User: How can a small helical binder grip a surface that mixes charged side chains with aromatic and aliphatic ones? My target is a minor capsid protein from Methylobacteriaceae.

Target sequence: MRLDLLADFLELRGIGTPGIDIFEDQMPADCRTGVLLKLPLQGIDIDHELPGYFRGKVQAIVRAQKAEDGDRLAKRVMDALTLYRHGLVDKEGREVLFINHMRPKTLPIIYPRSEGNGKEWSINMDASYVLR

Starting binder: GEFYYWDYDQLLDKYDYLLNKFEYYAKKFKDDEEKVEKIEKILEEFKDVEGKTKKELREDVEELDDYLKEIKQ

Predicted complex (target, then binder):
């Protein structure tokens, strides 16, 4: 999975800006409102019959200070990442990631931050995709 | 059939897998015009998955699985 391309896609959908309030793998502790994209600790399953074909999980974590703001942002992120047969391009315009499907397992799961103020929403996506 | 008790997510994963198998076989059999043509028709017929019901998806998976067996002969 190319988390950088998903971050760019969220920017295209008006969710935020990579490096400012959309992050990959790790979110700054002092970030008060934002979106973190990451892969699960268990890794991504590999299909050895089809090179470049993968099935795995993608997680988005929304951080917000007010429940209303976080609910709204989490829904927008979940809806934006719900994709069927969607190609994502690199900076040269080459389609390097094709999403067969990406869809949520559950509605966003809300929990308090372990450090700092605010809350976080976990959005857990199942993905089937091709890296080209 | 084999897929009767599969849930929606299992059917969707299988659906996508079968389409990717057809894409693989189109490349493998690129010099067989008849097979390539069949595969291209299948890929066009089944390109739209969003919004399908569980029943529709099961029927599609059964049909795709049968087509794959034919292509592999």
């Amino acid at each position: 999975m190319r988390l950088d391309l998903l971050a760019d896609f969220l920017e295209l959908r008006g969710i935020g800006t990579p490096g400012i309030d959309i992050f990959e793998d790790q979110m700054p502790a002092d970030c008060r409102t934002g979106v973190l994209l990451k892969l699960p600790l268990q890794g991504i399953d590999i299909d050895h019959e089809l090179p470049g074909y993968f099935r795995g999980k993608v997680q988005a974590i929304v951080r917000a200070q007010k429940a209303e703001d976080g609910d709204r942002l989490a829904k927008r992120v979940m809806d934006a990442l719900t994709l069927y047969r969607h190609g994502l391009v690199d900076k040269e315009g080459r389609e390097v990631l094709f999403i067969n499907h990406m869809r949520p397992k559950t509605l966003p799961i809300i929990y308090p931050r372990s450090e700092g103020n605010g809350k976080e929403w976990s959005i857990n996506m199942d993905a089937s995709y091709v890296l080209r | 059939g084999e897929f009767y008790y599969w849930d929606y997510d299992q059917l969707l994963d299988k659906y996508d897998y079968l389409l990717n198998k057809f894409e693989y076989y189109a490349k493998k059999f690129k010099d067989d015009e008849e097979k390539v043509e069949k595969i291209e028709k299948i890929l066009e017929e089944f390109k739209d998955v969003e919004g399908k019901t569980k029943k529709e998806l099961r029927e599609d998976v059964e049909e795709l699985d049968d087509y794959l067996k034919e292509i592999k002969q």

Expert: It has to cover the nonpolar patches while finding partners for polar groups it takes out of water. The binder's first helix lies across target strands bearing Tyr53, Arg55, Asn100, His101 and Arg103, and a loop bearing Asp47, Glu49 and Leu50. A binder loop reaches the target's Tyr84 and Arg85. All structures and binding effects here are computed, not measured.

User: What happens with N20W and K21S in the first helix, plus E50F in the loop?

Expert: Predicted binding is greatly reduced. Originally, binder Asn20 hydrogen-bonds to target Asn100, Lys21 pairs with target Glu49, and Glu50 rests on target Tyr84. The variant has no reliable placement, so the cause is unclear.

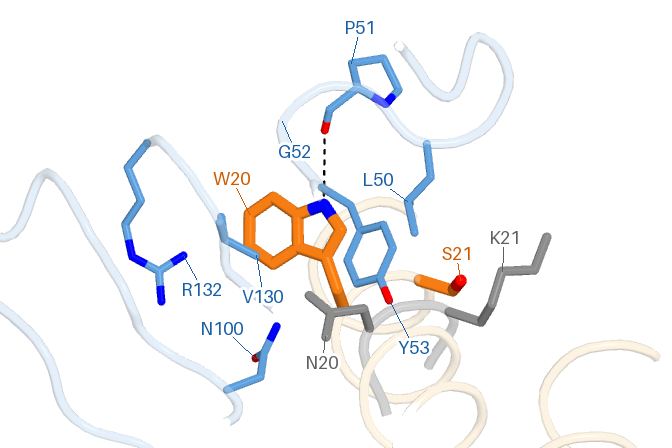
N20W and K21S near target Leu50, Tyr53 and Asn100, with old side chains gray, new ones orange and target residues blue. The close-ups each come from a single predicted structure, whose polar contacts are dashed; the text goes by what most predictions agree on, which may be fewer bonds.

User: And Y8F, in the first helix?

Expert: Predicted affinity rises, and this becomes the best design so far. Either ring lies against target Arg103, so the hydroxyl seems dispensable. Binder Asp9 also moves away from the like-charged target Asp126, which may help.

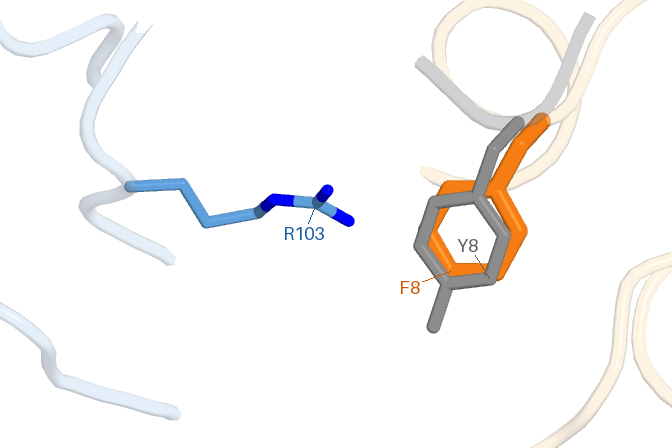
Y8F beside target Arg103.

User: What about D16G, further along that helix?

Expert: Predicted binding is improved, so Gly16 is carried forward with Phe8. Aspartate touches target Asn100 and hydrogen-bonds to His101, whereas glycine only grazes Asn100. Binder Asp13 takes over the His101 bond, and Leu19 meets target Arg85. Removing the side chain may let the helix settle closer.

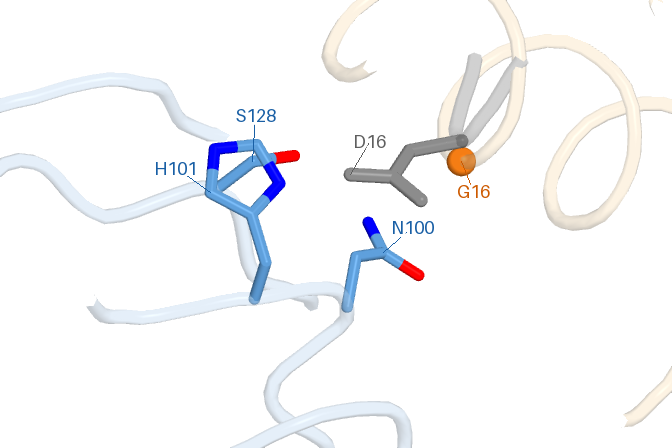
D16G with target Asn100, His101 and Ser128.

User: How does its neighbor fare with Y17M?

Expert: Predicted affinity falls sharply. Tyrosine hydrogen-bonds to target Asp47 and nestles against Asp47, Leu50 and Tyr53. Methionine loses the bond and the Leu50 contact, suggesting that a broad ring with a polar tip suits this spot.

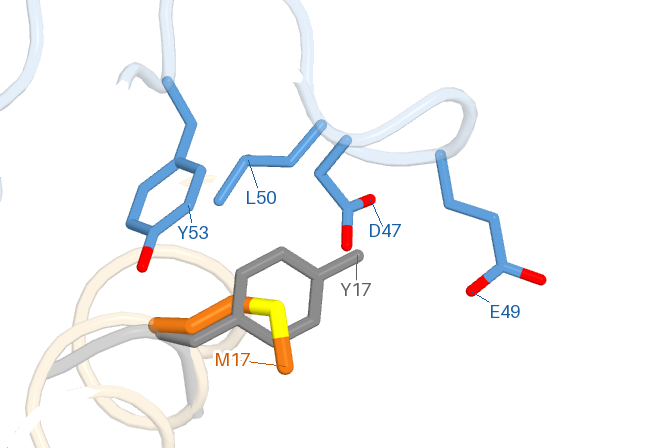
Y17M among target Asp47, Glu49, Leu50 and Tyr53.

User: What does E2K do, near the binder's N-terminus?

Expert: Predicted binding is essentially unchanged. Neither side chain makes lasting contact with the target, and Glu2 stays.

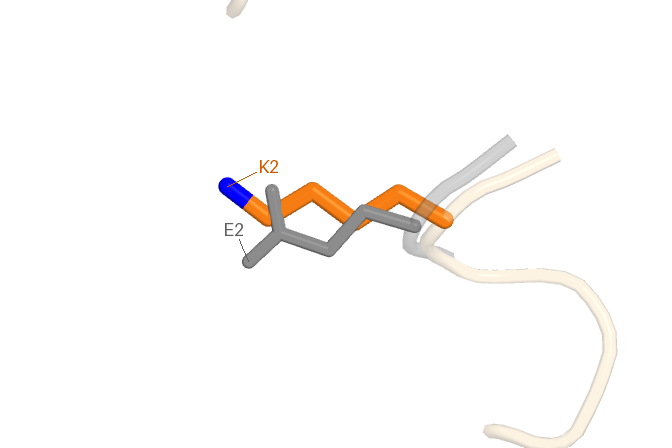
E2K, with no target residue close enough to draw.

User: And D13N and G16R, with F46L in the second helix?

Expert: That trial ranks far worse. Beforehand, binder Asp13 engages target Arg55 and His101, while Gly16 and Phe46 brush target Asn100 and Arg85, respectively. Afterward, no dependable pose emerges. Arginine may crowd the space glycine leaves, but no change is isolated.

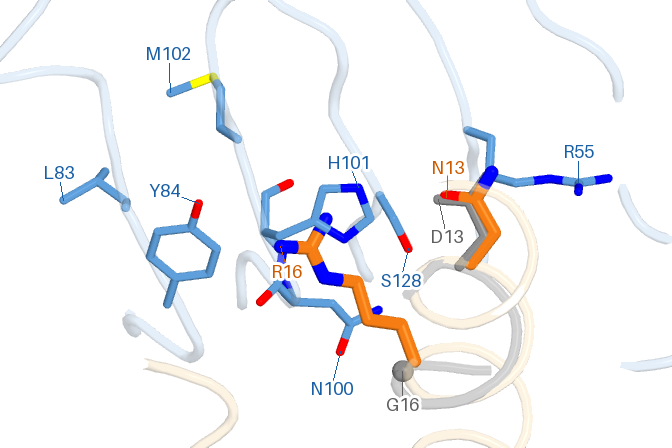
D13N and G16R laid onto the earlier design's pose, near target Arg55, Tyr84, Asn100 and His101.

User: What about E40K, also in the second helix?

Expert: It ranks about the same and is not kept. Neither residue holds onto the target, which probably explains why reversing the charge matters little.

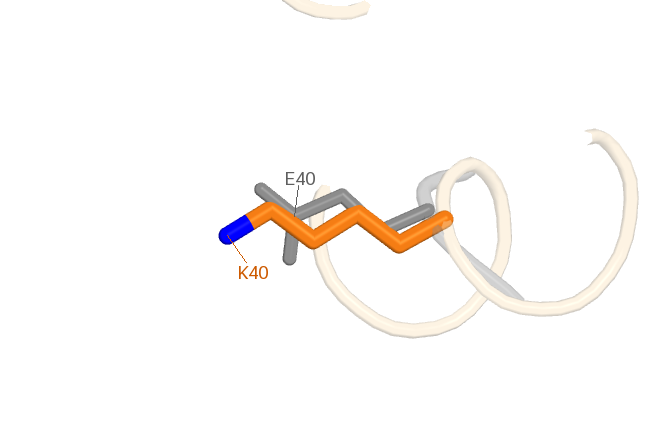
E40K, with no target residue within drawing range.

User: Back in the first helix, what does D9L do?

Expert: Predicted affinity is lower. Aspartate forms salt bridges with target Arg103 and Lys105. Leucine leans on His101 instead, and binder Phe8 and Leu12 lose Arg103. Nonpolar contact alone seems a poor exchange for those interactions.

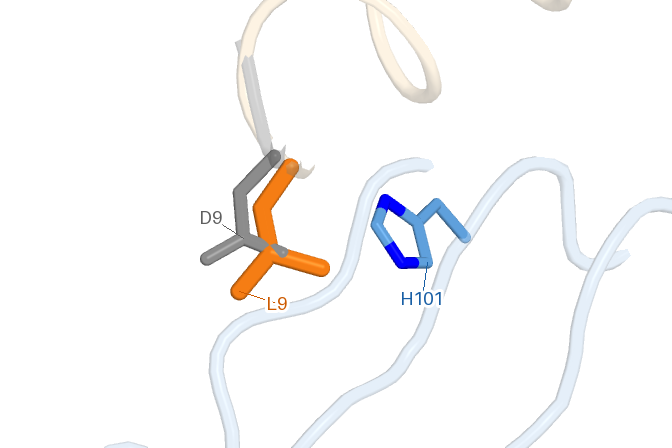
D9L beside target His101, with the old binder laid onto the new pose.

User: How about L19E, Y24R and E50K together?

Expert: Predicted binding is reduced. Binder position 19 trades packing on target Arg85 for a salt bridge, Arg24 keeps tyrosine's contact with target Leu50 and adds Pro51, and Lys50 lets go of target Tyr84. An added ion pair evidently doesn't guarantee a gain, though the three effects cannot be separated.

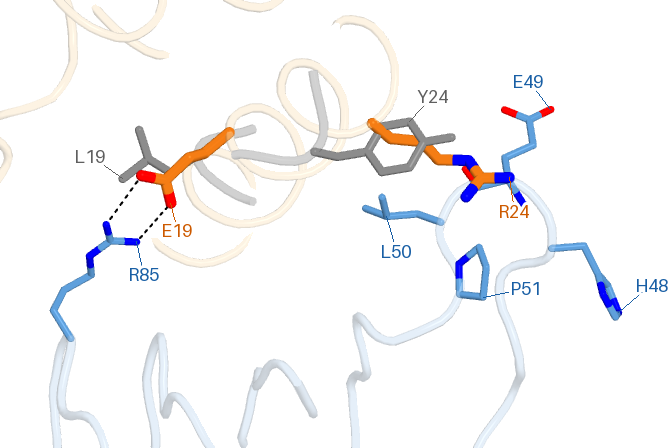
Y24R and L19E near target Leu50, Pro51 and Arg85.

User: What about D13A alone?

Expert: Predicted affinity holds steady, so Asp13 stays. Alanine still touches target Arg55 but cannot hydrogen-bond to His101, which suggests that bond is expendable here.

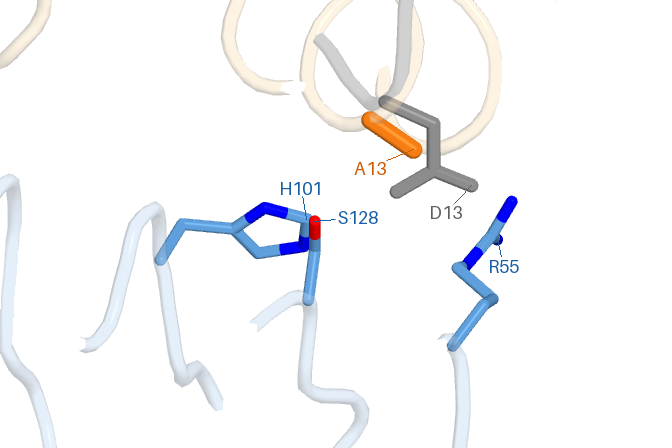
D13A with target Arg55, His101 and Ser128.

User: And F8W and L12V, with K47L in the loop?

Expert: The combination ranks worse. Binder positions 8 and 12 both leave target Arg103, although Val12 keeps His101 and gains Tyr84. Leu47 loses the backbone hydrogen bond that Lys47 makes to target Arg85. Any of these losses could contribute.

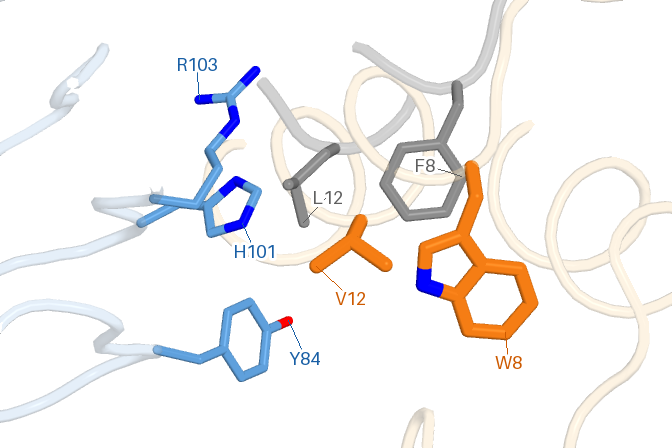
L12V and F8W near target Tyr84, His101 and Arg103.

User: What follows from D13W, K47H and E50F?

Expert: Predicted affinity is much lower. Binder Trp13 spreads over target Tyr53, Arg55 and Ser128, giving up the His101 bond. His47 preserves the backbone bond to target Arg85, but Phe50 loses Tyr84. Binder Leu19 and Tyr24 also lose contacts, so the bulky ring may displace the helix, though the loop changes could matter too.

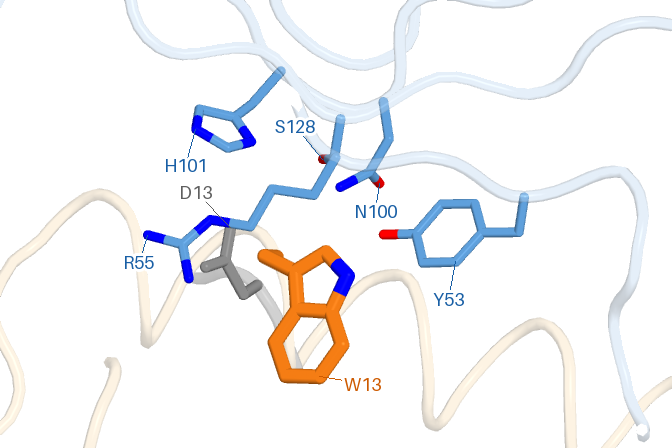
D13W among target Tyr53, Arg55, His101 and Ser128.

User: And D13L by itself?

Expert: Predicted binding is about the same, and the change is not kept. Leucine replaces the hydrogen bond to target His101 with packing and still touches Arg55. As with alanine, this position seems able to manage without a charge.

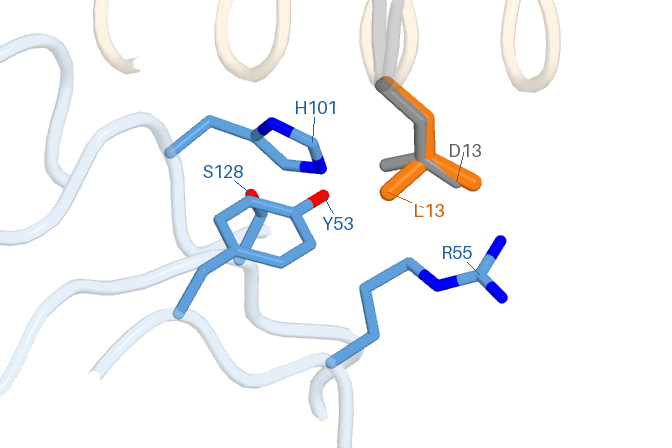
D13L near target Arg55 and His101.

User: What about L12M, D13S and K21Q?

Expert: Predicted affinity drops steeply. Binder Met12 exchanges target Arg103 for Tyr84, Ser13 hydrogen-bonds to Arg55 instead of His101, and Gln21 turns the Glu49 salt bridge into a hydrogen bond. Binder Asp9 approaches target Asp126, a possible repulsion, but the contacts don't clearly explain so large a loss.

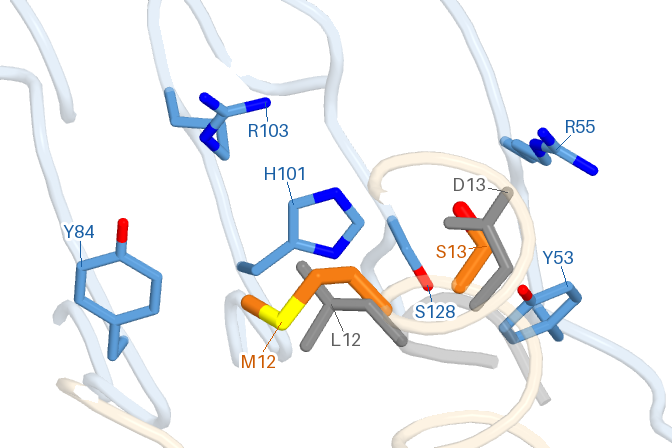
D13S and L12M near target Arg55, Tyr84, His101 and Arg103.

User: How does N20D fare?

Expert: It ranks roughly level, so Asn20 stays. Aspartate leaves target Asn100 and Val130 to touch Tyr53 and form a salt bridge with Arg85. Meanwhile binder Asp9 loses both its salt bridges, so gains and losses may cancel.

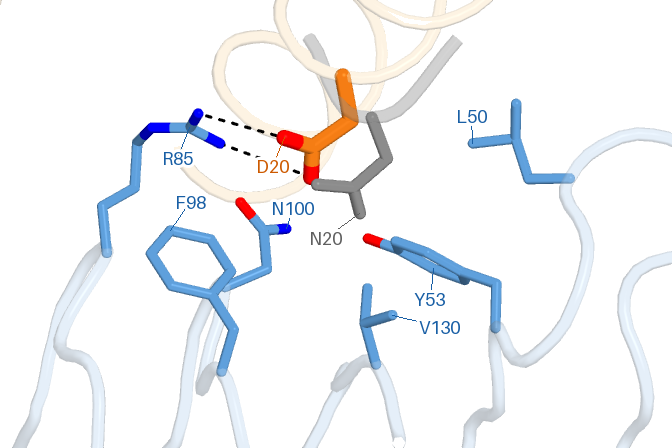
N20D among target Tyr53, Arg85, Asn100 and Val130.

User: And D9Q, N20S and K21Q together?

Expert: Predicted binding is improved, and all three join the best design so far. Binder Gln9 gives up its salt bridges but hydrogen-bonds to target His101 and lies against both it and Arg103. Ser20 switches its hydrogen bond from target Asn100 to Arg85, while Gln21 hydrogen-bonds to Glu49 and touches Leu50. Binder Leu12 gains a backbone bond to target Tyr84, and Phe8 leaves Arg103. Neutral polar groups may suit this arrangement, but the credit belongs to the set.

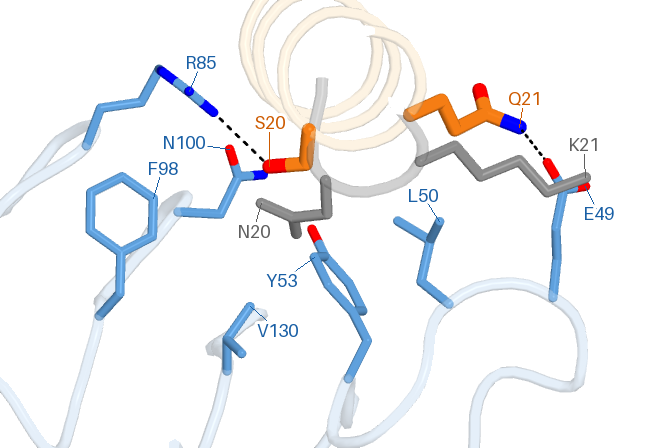
N20S and K21Q near target Glu49, Leu50, Arg85 and Asn100.

User: What about S20W, Y24W and V49N?

Expert: Predicted binding is strongly reduced. Binder Trp20 abandons the bond to target Arg85 and presses against Tyr53, Phe98, Val130 and Arg132. Trp24 covers target Leu50 and Pro51 as tyrosine does, and Asn49 hydrogen-bonds to Tyr84 where valine packs. Both trials containing Trp20 fare badly, hinting at crowding, but neither isolates it.

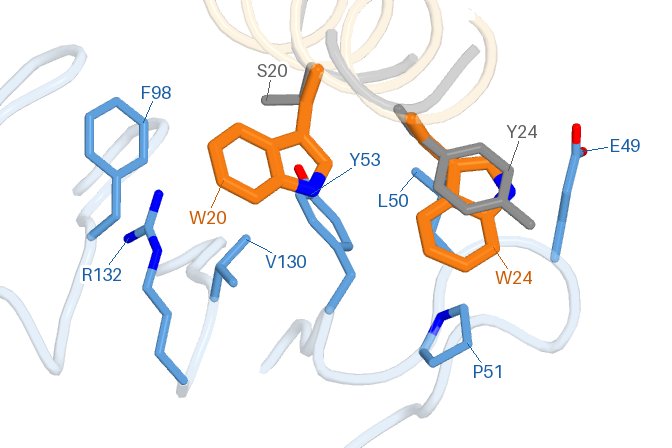
S20W and Y24W near target Leu50, Pro51, Tyr53, Phe98 and Val130.

User: And Q9S?

Expert: Predicted affinity is far lower. Serine scarcely reaches target His101 and Arg103, and glutamine's hydrogen bond disappears, as do backbone bonds from binder Leu12 to target Tyr84 and from Asp13 to Asn100. Polarity apparently needs enough reach here.

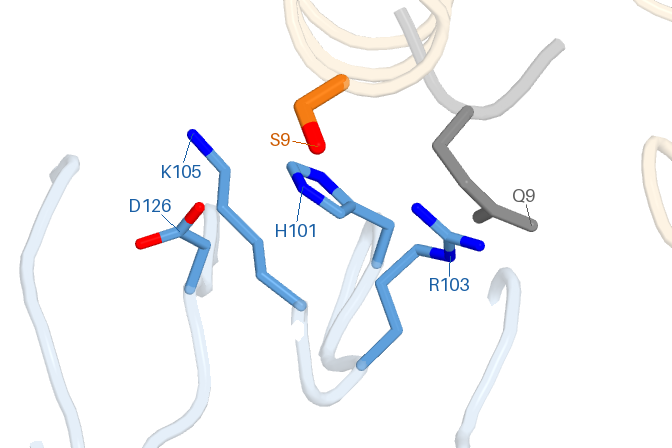
Q9S near target His101, Arg103, Lys105 and Asp126.

User: Which design is best overall?

Expert: The one carrying Y8F, D9Q, D16G, N20S and K21Q. It ranks far better than the start, and its interface is predicted with confidence.

Final binder: GEFYYWDFQQLLDKYGYLLSQFEYYAKKFKDDEEKVEKIEKILEEFKDVEGKTKKELREDVEELDDYLKEIKQ

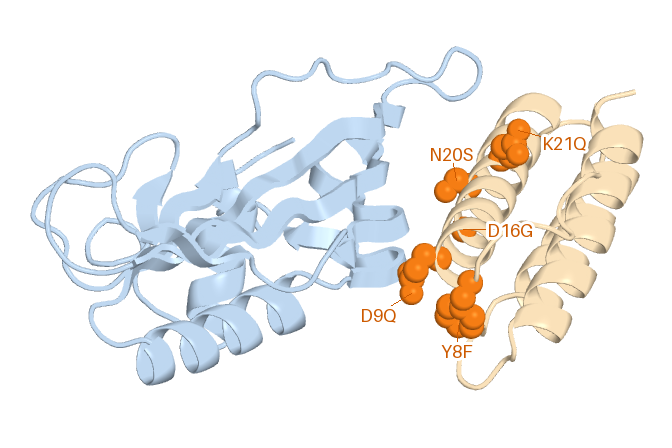
The final complex, with the target pale blue, the binder pale orange and side chains that differ from the start as orange spheres.

User: What does this target want from a binder?

Expert: The predictions favor one helix carrying most of the interface. Its clearest preferences are Tyr17 against target Asp47, Leu50 and Tyr53, a polar side chain with glutamine's reach at position 9 beside target His101 and Arg103, and Gly16, whose backbone bonds to target Tyr84 and Arg85. Phenylalanine is favored over tyrosine at position 8, although it ends up without steady target contact.

Ser20 and Gln21, favored as a set with Gln9, hydrogen-bond to target Arg85 and Glu49, respectively. Binder Leu12, Leu19, Tyr24 and Val49 supply packing, while Glu23 pairs with target Arg85 and Lys72 with Glu49. Binder Asp13 finishes paired with target Arg55 and Arg103, though alanine and leucine are tolerated there in an earlier design.

The predictions argue against methionine at binder position 17 and leucine or serine at 9. Less certainly, since those changes come only in combinations, they suggest avoiding tryptophan at 13 or 20 and arginine at 16.